Q: The target is a winged helix-turn-helix transcriptional regulator from an unclassified Streptomyces, possibly just one domain of it: MASRRGQETNVCGVTAAISVIDGKWKTSLLWLLESGPQRPGELRRRLPGISEKVLTQALREMTEDDLVHREAHDVLPPKTVYSLTDAGRELSALLGPLSDWGHRRLDRLAEARTAS

The starting binder is a nanobody: QVQLVESGGGLVQAGGSLRLSCAASGYDDDDYRMGWYRQAPGKERELVAGILLSGSTTYYADSVKGRFTISRDNAKNTVYLQMNSLKPEDTAVYYCAAAGGPGNWRYYWGQGTQVTVSS

This is the structural model for those sequences.
């Protein structure tokens, strides 16, 4: 599913996937939501340094990209909860192996420094 | 060095129960995410249940909701998976996984424990 914020002419699947997790916070939000539904206040509290405006915009973009689902509960006080969609969970599952590759590279770089 | 040690797998008849344990050591971050993944032969590894250690947030795959319960003992840095009403399709190698704080996608994996549910 191509991002509506990105170019509709993305011809590479890798580029399309990267475009929906761009920016500083989206992979962190996927990380948090993999463990279950959370409210915006919980997400903000667990991401020190993110502003409410930035969090709201990131979640909106992720909702538009079908990575998260927003559920508004009509209760008092009003309650909004975000959770991963199936597509969001699929993408999140791919980040683990990608991170493993990256960490092996970082470990090799660190070993090279201590060995010299 | 983070290490995860799983236990509790085995052979059980359909309808039975098992409790898996995963003890973590070497972690120095309070914002761990821990969870249980499973992989059946010929299938991709899937997240079965997850828990965010800085709170009570939990996730369950639809296929296990109402039957499996994830819980934790933060003093022992251990998570548990109580598996009830087991079905043959639950047969898989179950892996414990942990990841450090938000945005740190560094996964640590246990060795896996076999769960076999006979019909």
């Amino acid at each position: 599913m191509a991002s509506r914020r990105g170019q509709e002419t993305n011809v590479c699947g890798v580029t399309a996937a990267i475009s929906v997790i761009d920016g500083k916070w989206k992979t962190s939000l996927l990380w948090l939501l993999e463990s279950g539904p959370q409210r915006p206040g919980e997400l903000r509290r667990r991401l020190p340094g993110i502003s409410e405006k930035v969090l709201t915009q990131a979640l909106r973009e992720m909702t538009e990209d079908d990575l998260v689902h927003r559920e508004a509960h009509d209760v008092l006080p009003p309650k909004t909860v975000y959770s991963l969609t199936d597509a969001g969970r699929e993408l999140s599952a791919l980040l683990g192996p990608l991170s493993d590759w990256g960490h092996r590279r970082l470990d090799r770089l660190a070993e090279a420094r201590t060995a010299s | 060095q983070v290490q995860l040690v799983e236990s509790g797998g085995g052979l059980v008849q359909a309808g039975g129960s098992l409790r898996l344990s995963c003890a973590a050591s070497g972690y120095d971050d309070d914002d761990y995410r821990m969870g249980w993944y499973r992989q059946a032969p010929g299938k991709e590894r899937e997240l079965v249940a997850g828990i965010l250690l800085s709170g009570s947030t939990t996730y369950y795959a639809d296929s296990v909701k109402g039957r499996f319960t994830i819980s934790r003992d933060n003093a022992k840095n251990t998570v548990y998976l109580q598996m009830n009403s087991l079905k043959p399709e639950d047969t898989a190698v179950y892996y414990c996984a942990a990841a450090g704080g938000p945005g740190n996608w560094r996964y640590y994996w246990g060795q896996g424990t076999q769960v076999t549910v006979s019909s």

How does it sit?

A: Structures and mutation effects here all come from prediction, not measurement, and numbering is sequential along each chain. The binder's CDR3 loop surrounds the target's helical Trp31 with Ala99, Pro102 and Trp105, while its Arg106 pairs with target Asp107. From CDR1, Arg33 forms a salt bridge with target Glu34, and CDR2 runs alongside target Ser35. This design is the reference until a variant beats it.

Q: Is Ile51Asp in the binder worth making?

A: Probably not; binding is predicted to fall. Ile51, in CDR2, only grazes target Ser35, and the variant has no reliable placement. This position usually faces a nanobody's core, so a charge may disturb the fold.

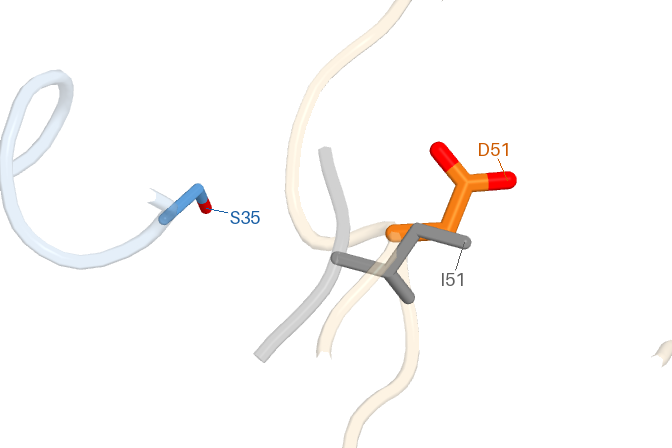
Ile51Asp near target Ser35, with the old side chain gray, the new one orange and target residues blue. Throughout, dashed lines are the polar contacts of just the one model drawn; the text goes by what most predictions agree on, which may be fewer bonds.

Q: With Arg33Val+Tyr59Gln, does the binder become less sticky?

A: Yes, in the prediction, and its position becomes uncertain. Valine cannot reproduce Arg33's salt bridge to target Glu34, and glutamine lacks the ring that Tyr59 rests against target Ser35 and Arg89. Either loss could matter.

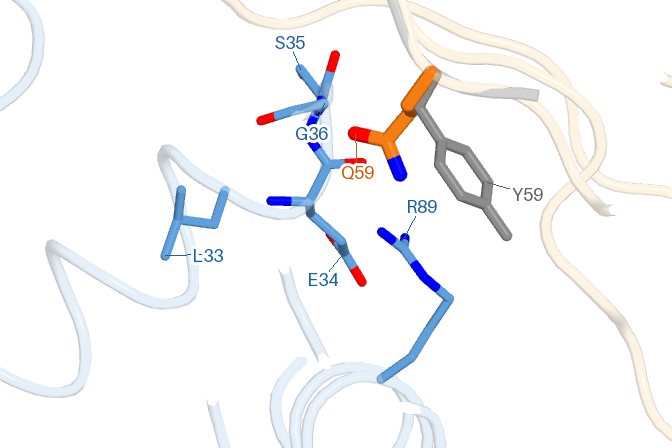
Tyr59Gln overlaid on the earlier pose, near target Glu34, Ser35 and Arg89.

Q: Is Gly55Arg+Thr58Val going to bind worse?

A: Yes, worse is expected, with no dependable pose. In CDR2, Gly55 brushes target Arg46 and Thr58 shares a backbone hydrogen bond with target Ser35. Putting one arginine beside another may cause repulsion, though the valine could also contribute.

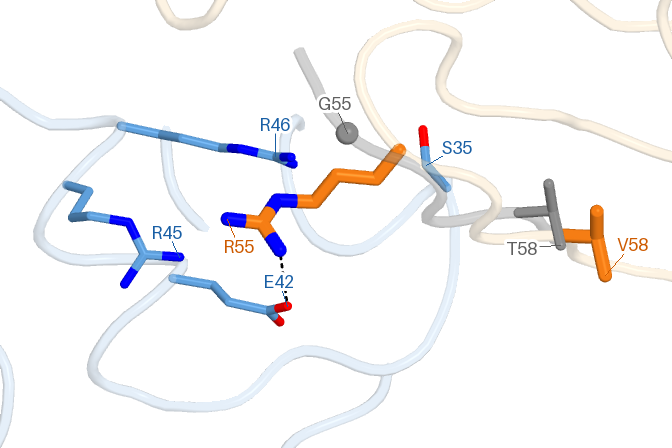
Gly55Arg+Thr58Val near target Ser35, Glu42, Arg45 and Arg46.

Q: True or false: Ala99Lys+Tyr107Arg binds less tightly than the reference.

A: False; it is predicted to bind far more tightly. Lys99 keeps alanine's contact with target Trp31 and adds a salt bridge to Glu34. Arg107 gives up tyrosine's hydrogen bond to that glutamate, still lies against target Gly96, and pairs with target Asp100. Matching these acidic helix residues with positive charges plausibly explains the gain, though the two mutations share the credit. This variant becomes the reference.

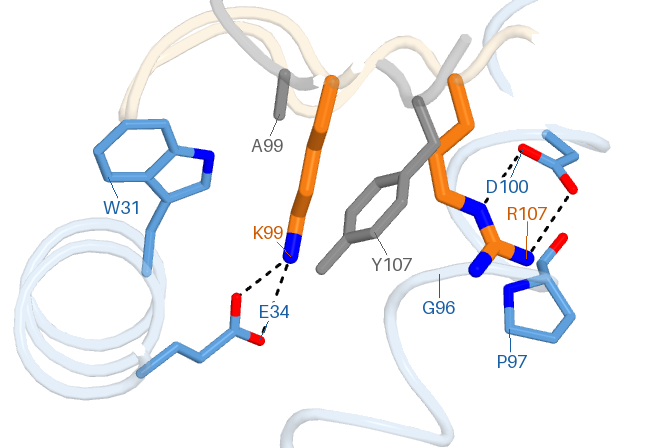
Ala99Lys+Tyr107Arg with target Trp31, Glu34, Gly96 and Asp100.

Q: What about Tyr59Thr+Trp105Pro? Worth it?

A: Probably not; predicted binding drops sharply and no clear pose emerges. Tyr59 leans on target Ser35, while Trp105 fits against target Thr27, Trp31 and Leu95 and makes a backbone hydrogen bond to Ser99. Proline has neither that bulk nor a backbone NH, making it the likelier culprit.

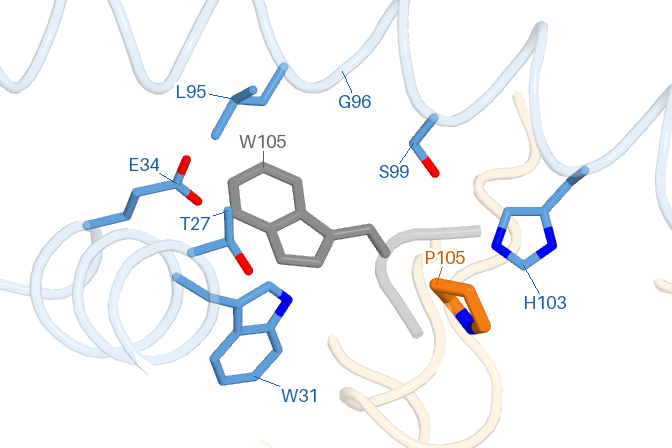
Trp105Pro overlaid on the earlier pose, near target Thr27, Trp31, Leu95 and Ser99.

Q: Does Tyr59Met+Pro102Asn make the binder less sticky?

A: Yes, much less in the model, which cannot place it confidently. Pro102 nestles among target Ser28, Trp31, Leu32 and Leu47, a largely greasy pocket that probably suits polar asparagine poorly. Replacing Tyr59 beside target Ser35 may add to the loss.

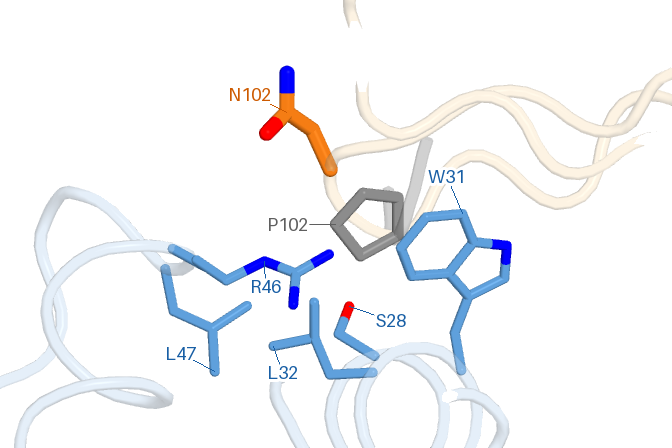
Pro102Asn with target Ser28, Trp31, Leu32 and Leu47.

Q: Will Thr58Phe+Gly101Gln bind worse?

A: Yes, far worse by prediction. Phe58 presses on target Ser35 more than threonine does, and Gln101, like glycine, only skims target Trp31. However, the binder's Leu52 and Gly100 lose their contacts with Trp31, and Tyr59 leaves Ser35. The extra bulk may shift the loops, outweighing the contacts gained.

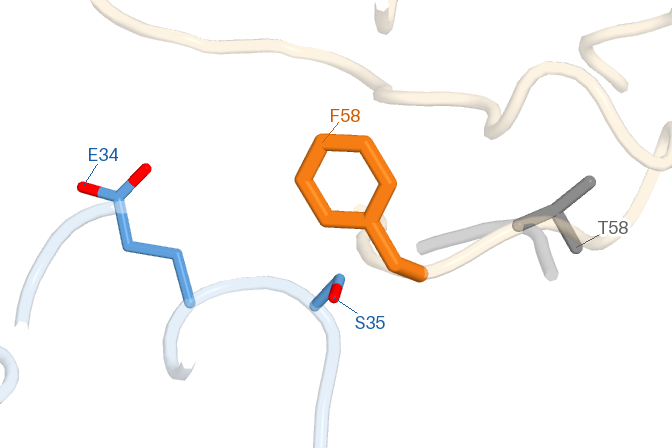
Thr58Phe near target Glu34 and Ser35, with the old binder overlaid on the new pose.

Q: True or false: Arg107Lys weakens binding.

A: True, the computed loss is large, and the docking becomes unreliable. Lysine keeps the charge, so charge alone seems insufficient. Arginine's longer reach and flat, branched tip may be what let it cover target Gly96 while pairing with Asp100.

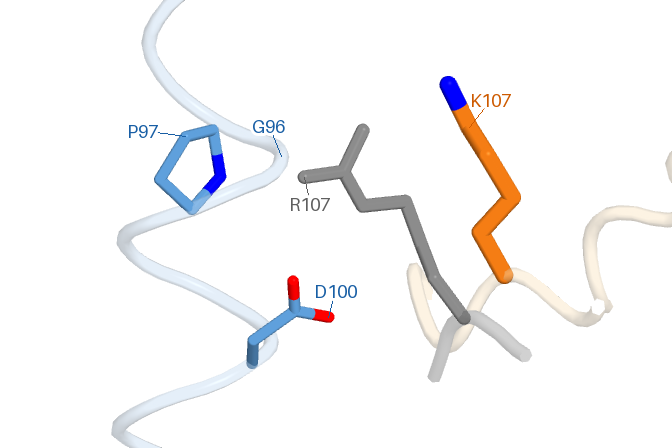
Arg107Lys with target Gly96, Pro97 and Asp100.

Q: Would Arg33Lys+Trp105Tyr be worthwhile?

A: Probably not; weaker binding is predicted. Lys33 preserves arginine's contacts with target Trp31 and Glu34. Tyr105 occupies tryptophan's site and adds hydrogen bonds to target Thr27, Trp31 and Ser92, but lacks the backbone bond to Ser99. The binder's Pro102 and Asn104 also lose backbone bonds to target Ser28 and His103, respectively, suggesting that CDR3 sits less well.

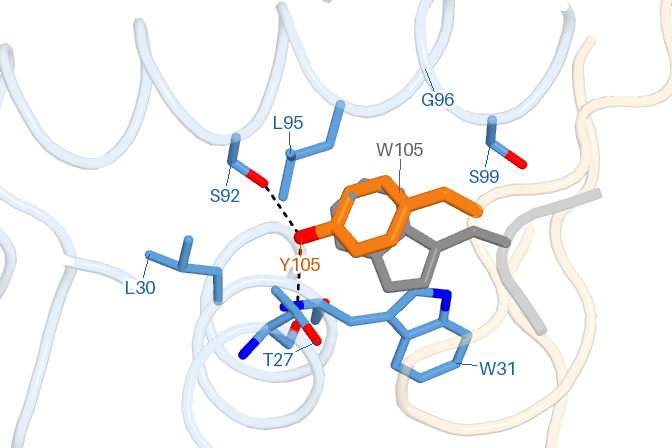
Trp105Tyr with target Thr27, Trp31, Ser92, Leu95 and Ser99.

Q: Is the binder less sticky with Pro102Arg+Arg107Lys?

A: Yes, it is expected to be far less sticky, with no settled pose. The lysine is already costly alone, so this says little about exchanging proline for a charged residue beside target Leu32 and Leu47.

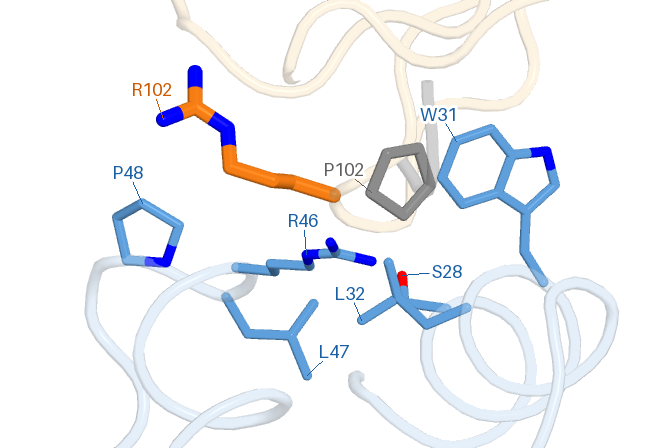
Pro102Arg with target Ser28, Trp31, Leu32, Arg46 and Leu47.

Q: Is Pro102Tyr+Arg106Ser going to bind worse?

A: Yes, much worse in the prediction, and its placement is doubtful. Tyrosine may be too large for proline's pocket by target Trp31, while serine cannot replace Arg106's salt bridge to target Asp107. The effects cannot be separated.

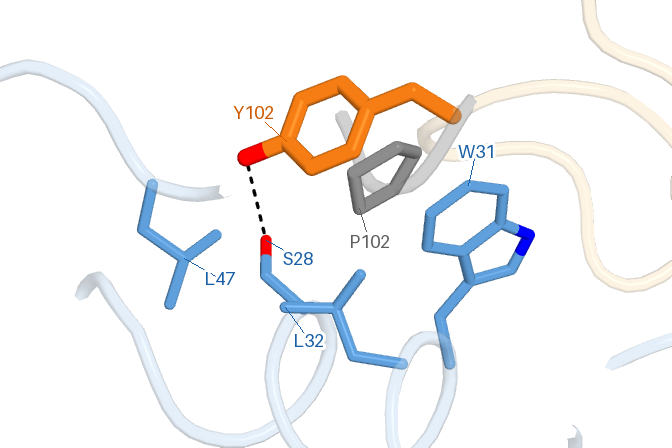
Pro102Tyr with target Ser28, Trp31, Leu32 and Leu47.

Q: True or false: Arg106Phe binds less tightly than the reference.

A: True; modelled binding falls steeply, leaving no trustworthy pose. Arg106 rests on target His103, hydrogen-bonds to it and pairs with Asp107. Phenylalanine offers packing alone, so the polar interactions appear important.

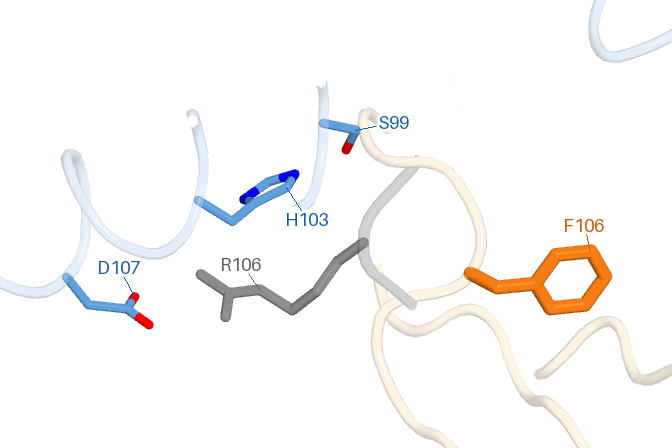
Arg106Phe overlaid on the earlier pose, near target Ser99, His103 and Asp107.

Q: Is Arg107Met worth a try?

A: Probably not; a large loss is predicted, and the pose is unresolved. Methionine might cover target Gly96 but cannot form a salt bridge with Asp100. Together with the lysine result, this suggests that both shape and charge count.

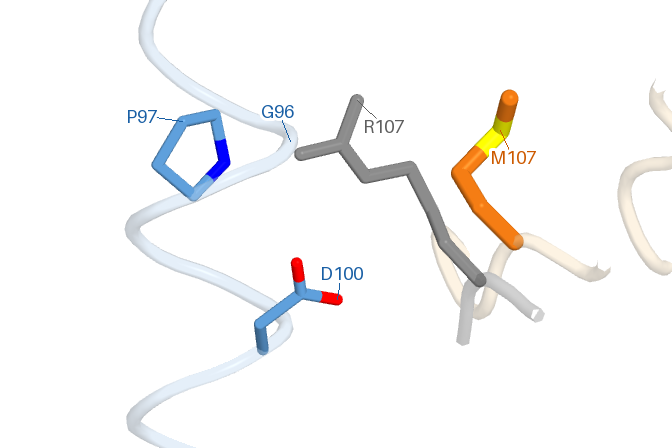
Arg107Met with target Gly96, Pro97 and Asp100.

Q: Does Pro102Arg by itself make the binder less sticky?

A: Yes, far less, as computed. Arginine abandons proline's pocket and its backbone bond to target Ser28, merely brushing target Arg46. The binder's Leu52, Asn104 and Trp105 lose contacts too. Proline's compact, rigid ring probably both fills the pocket and shapes CDR3.

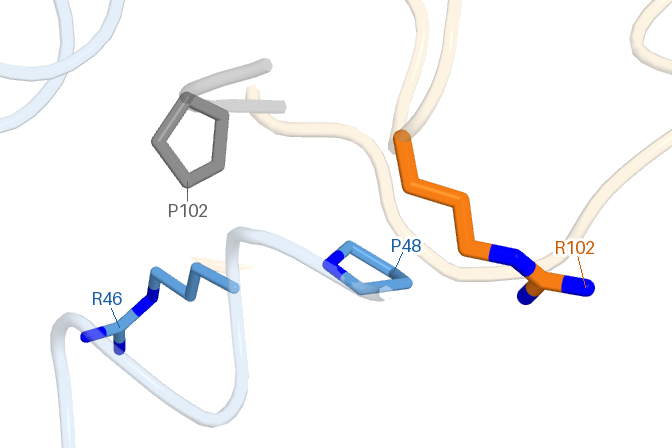
Pro102Arg near target Arg46 and Pro48, with the old binder overlaid on the new pose.

Q: Will Gly100Asp+Gly101Pro bind worse?

A: Yes, far worse is predicted, without a convincing pose. The binder's Gly100 hydrogen-bonds through its backbone to target Trp31, and Gly101 lies just beside that residue. Added charge or proline's restricted backbone could upset this turn.

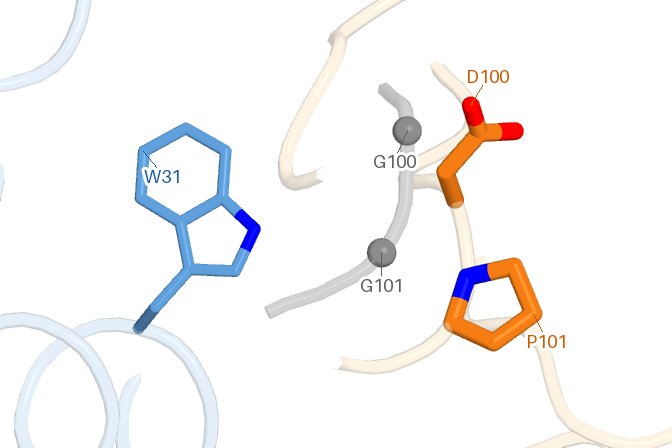
Gly100Asp+Gly101Pro beside target Trp31.

Q: True or false: Thr57Gly+Gly100Ser loosens binding.

A: False; tighter binding is predicted. Thr57 has no lasting target contact, Gly57 just grazes target Ser35, and Ser100 keeps the backbone bond to target Trp31. These contacts hardly explain the gain. Elsewhere, the binder's Arg33, Leu52 and Tyr59 gain packing against target Glu34, Ser35 and Arg89, respectively, so the loops may settle better. Both mutations join the reference.

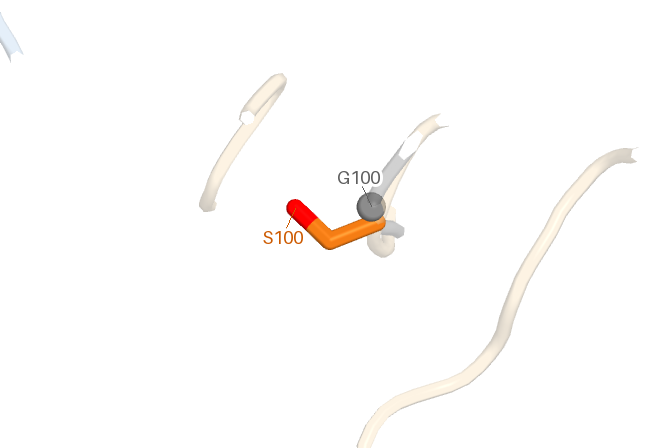
Gly100Ser, with no target residue close enough to be drawn.

Q: Is Ser100Asp+Arg107Lys worth it?

A: Probably not; expected binding drops heavily, with no firm placement. Aspartate adds charge where the binder's backbone meets target Trp31, but the lysine, replacing the arginine paired with target Asp100, could account for the loss alone.

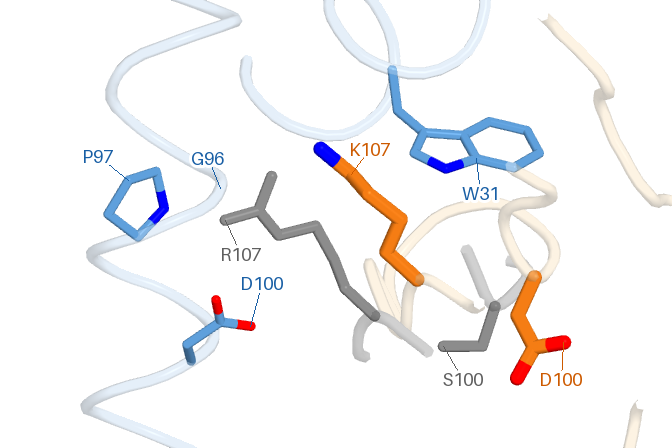
Ser100Asp+Arg107Lys with target Trp31, Gly96, Pro97 and Asp100.

Q: With Arg33His, does the binder become less sticky?

A: No, it is predicted to become stickier. Histidine gives up arginine's salt bridge to target Glu34 and hydrogen bond to Ser35, but packs against Trp31, Glu34 and Ser35 and bonds to Trp31's backbone. The binder's Asp31 also gains contact with target Trp31, and Ser54 with target Arg46, while Leu52 leaves Ser35. With Lys99 already pairing with Glu34, a compact ring may serve better than another charge. This mutation is kept.

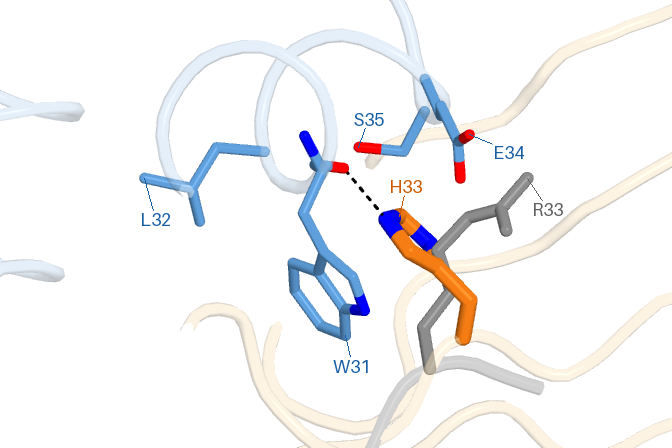
Arg33His with target Trp31, Leu32, Glu34 and Ser35.

Q: Which design comes out best overall?

A: The one carrying Arg33His+Thr57Gly+Ala99Lys+Gly100Ser+Tyr107Arg, which has a confidently modelled interface and is predicted to bind far better than the start.

Its sequence is: QVQLVESGGGLVQAGGSLRLSCAASGYDDDDYHMGWYRQAPGKERELVAGILLSGSGTYYADSVKGRFTISRDNAKNTVYLQMNSLKPEDTAVYYCAAKSGPGNWRRYWGQGTQVTVSS

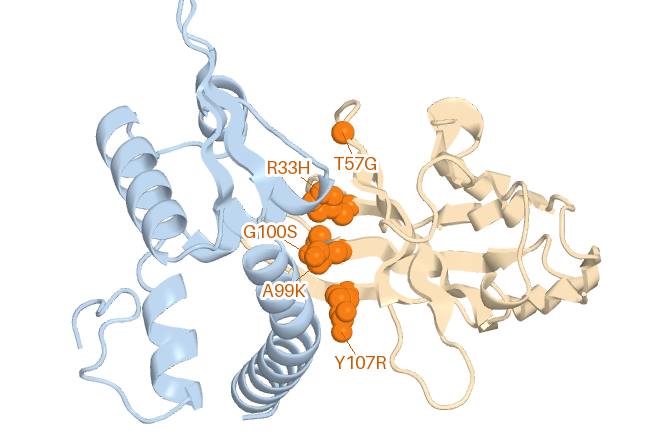
The final complex, with the target pale blue, the binder pale orange and side chains that differ from the start as orange spheres.

Q: What does this target want from a binder?

A: The predictions favor enclosing target Trp31 with the binder's His33, Lys99, Pro102 and Trp105. Position 102 suits a compact, nonpolar ring, and 105 appears to suit a large aromatic, though it only changes alongside other mutations. They also favor positive partners for the target's acids: Lys99 for Glu34, Arg106 for Asp107, and Arg107 for Asp100. Small residues at binder positions 57, 100 and 101 fit the best design.

The clearest things to avoid are arginine at 102, phenylalanine at 106, and lysine or methionine at 107, along with aspartate at 51. Paired mutations cast more tentative doubt on bulk at 58 and 101, aspartate at 100, and replacing Tyr59.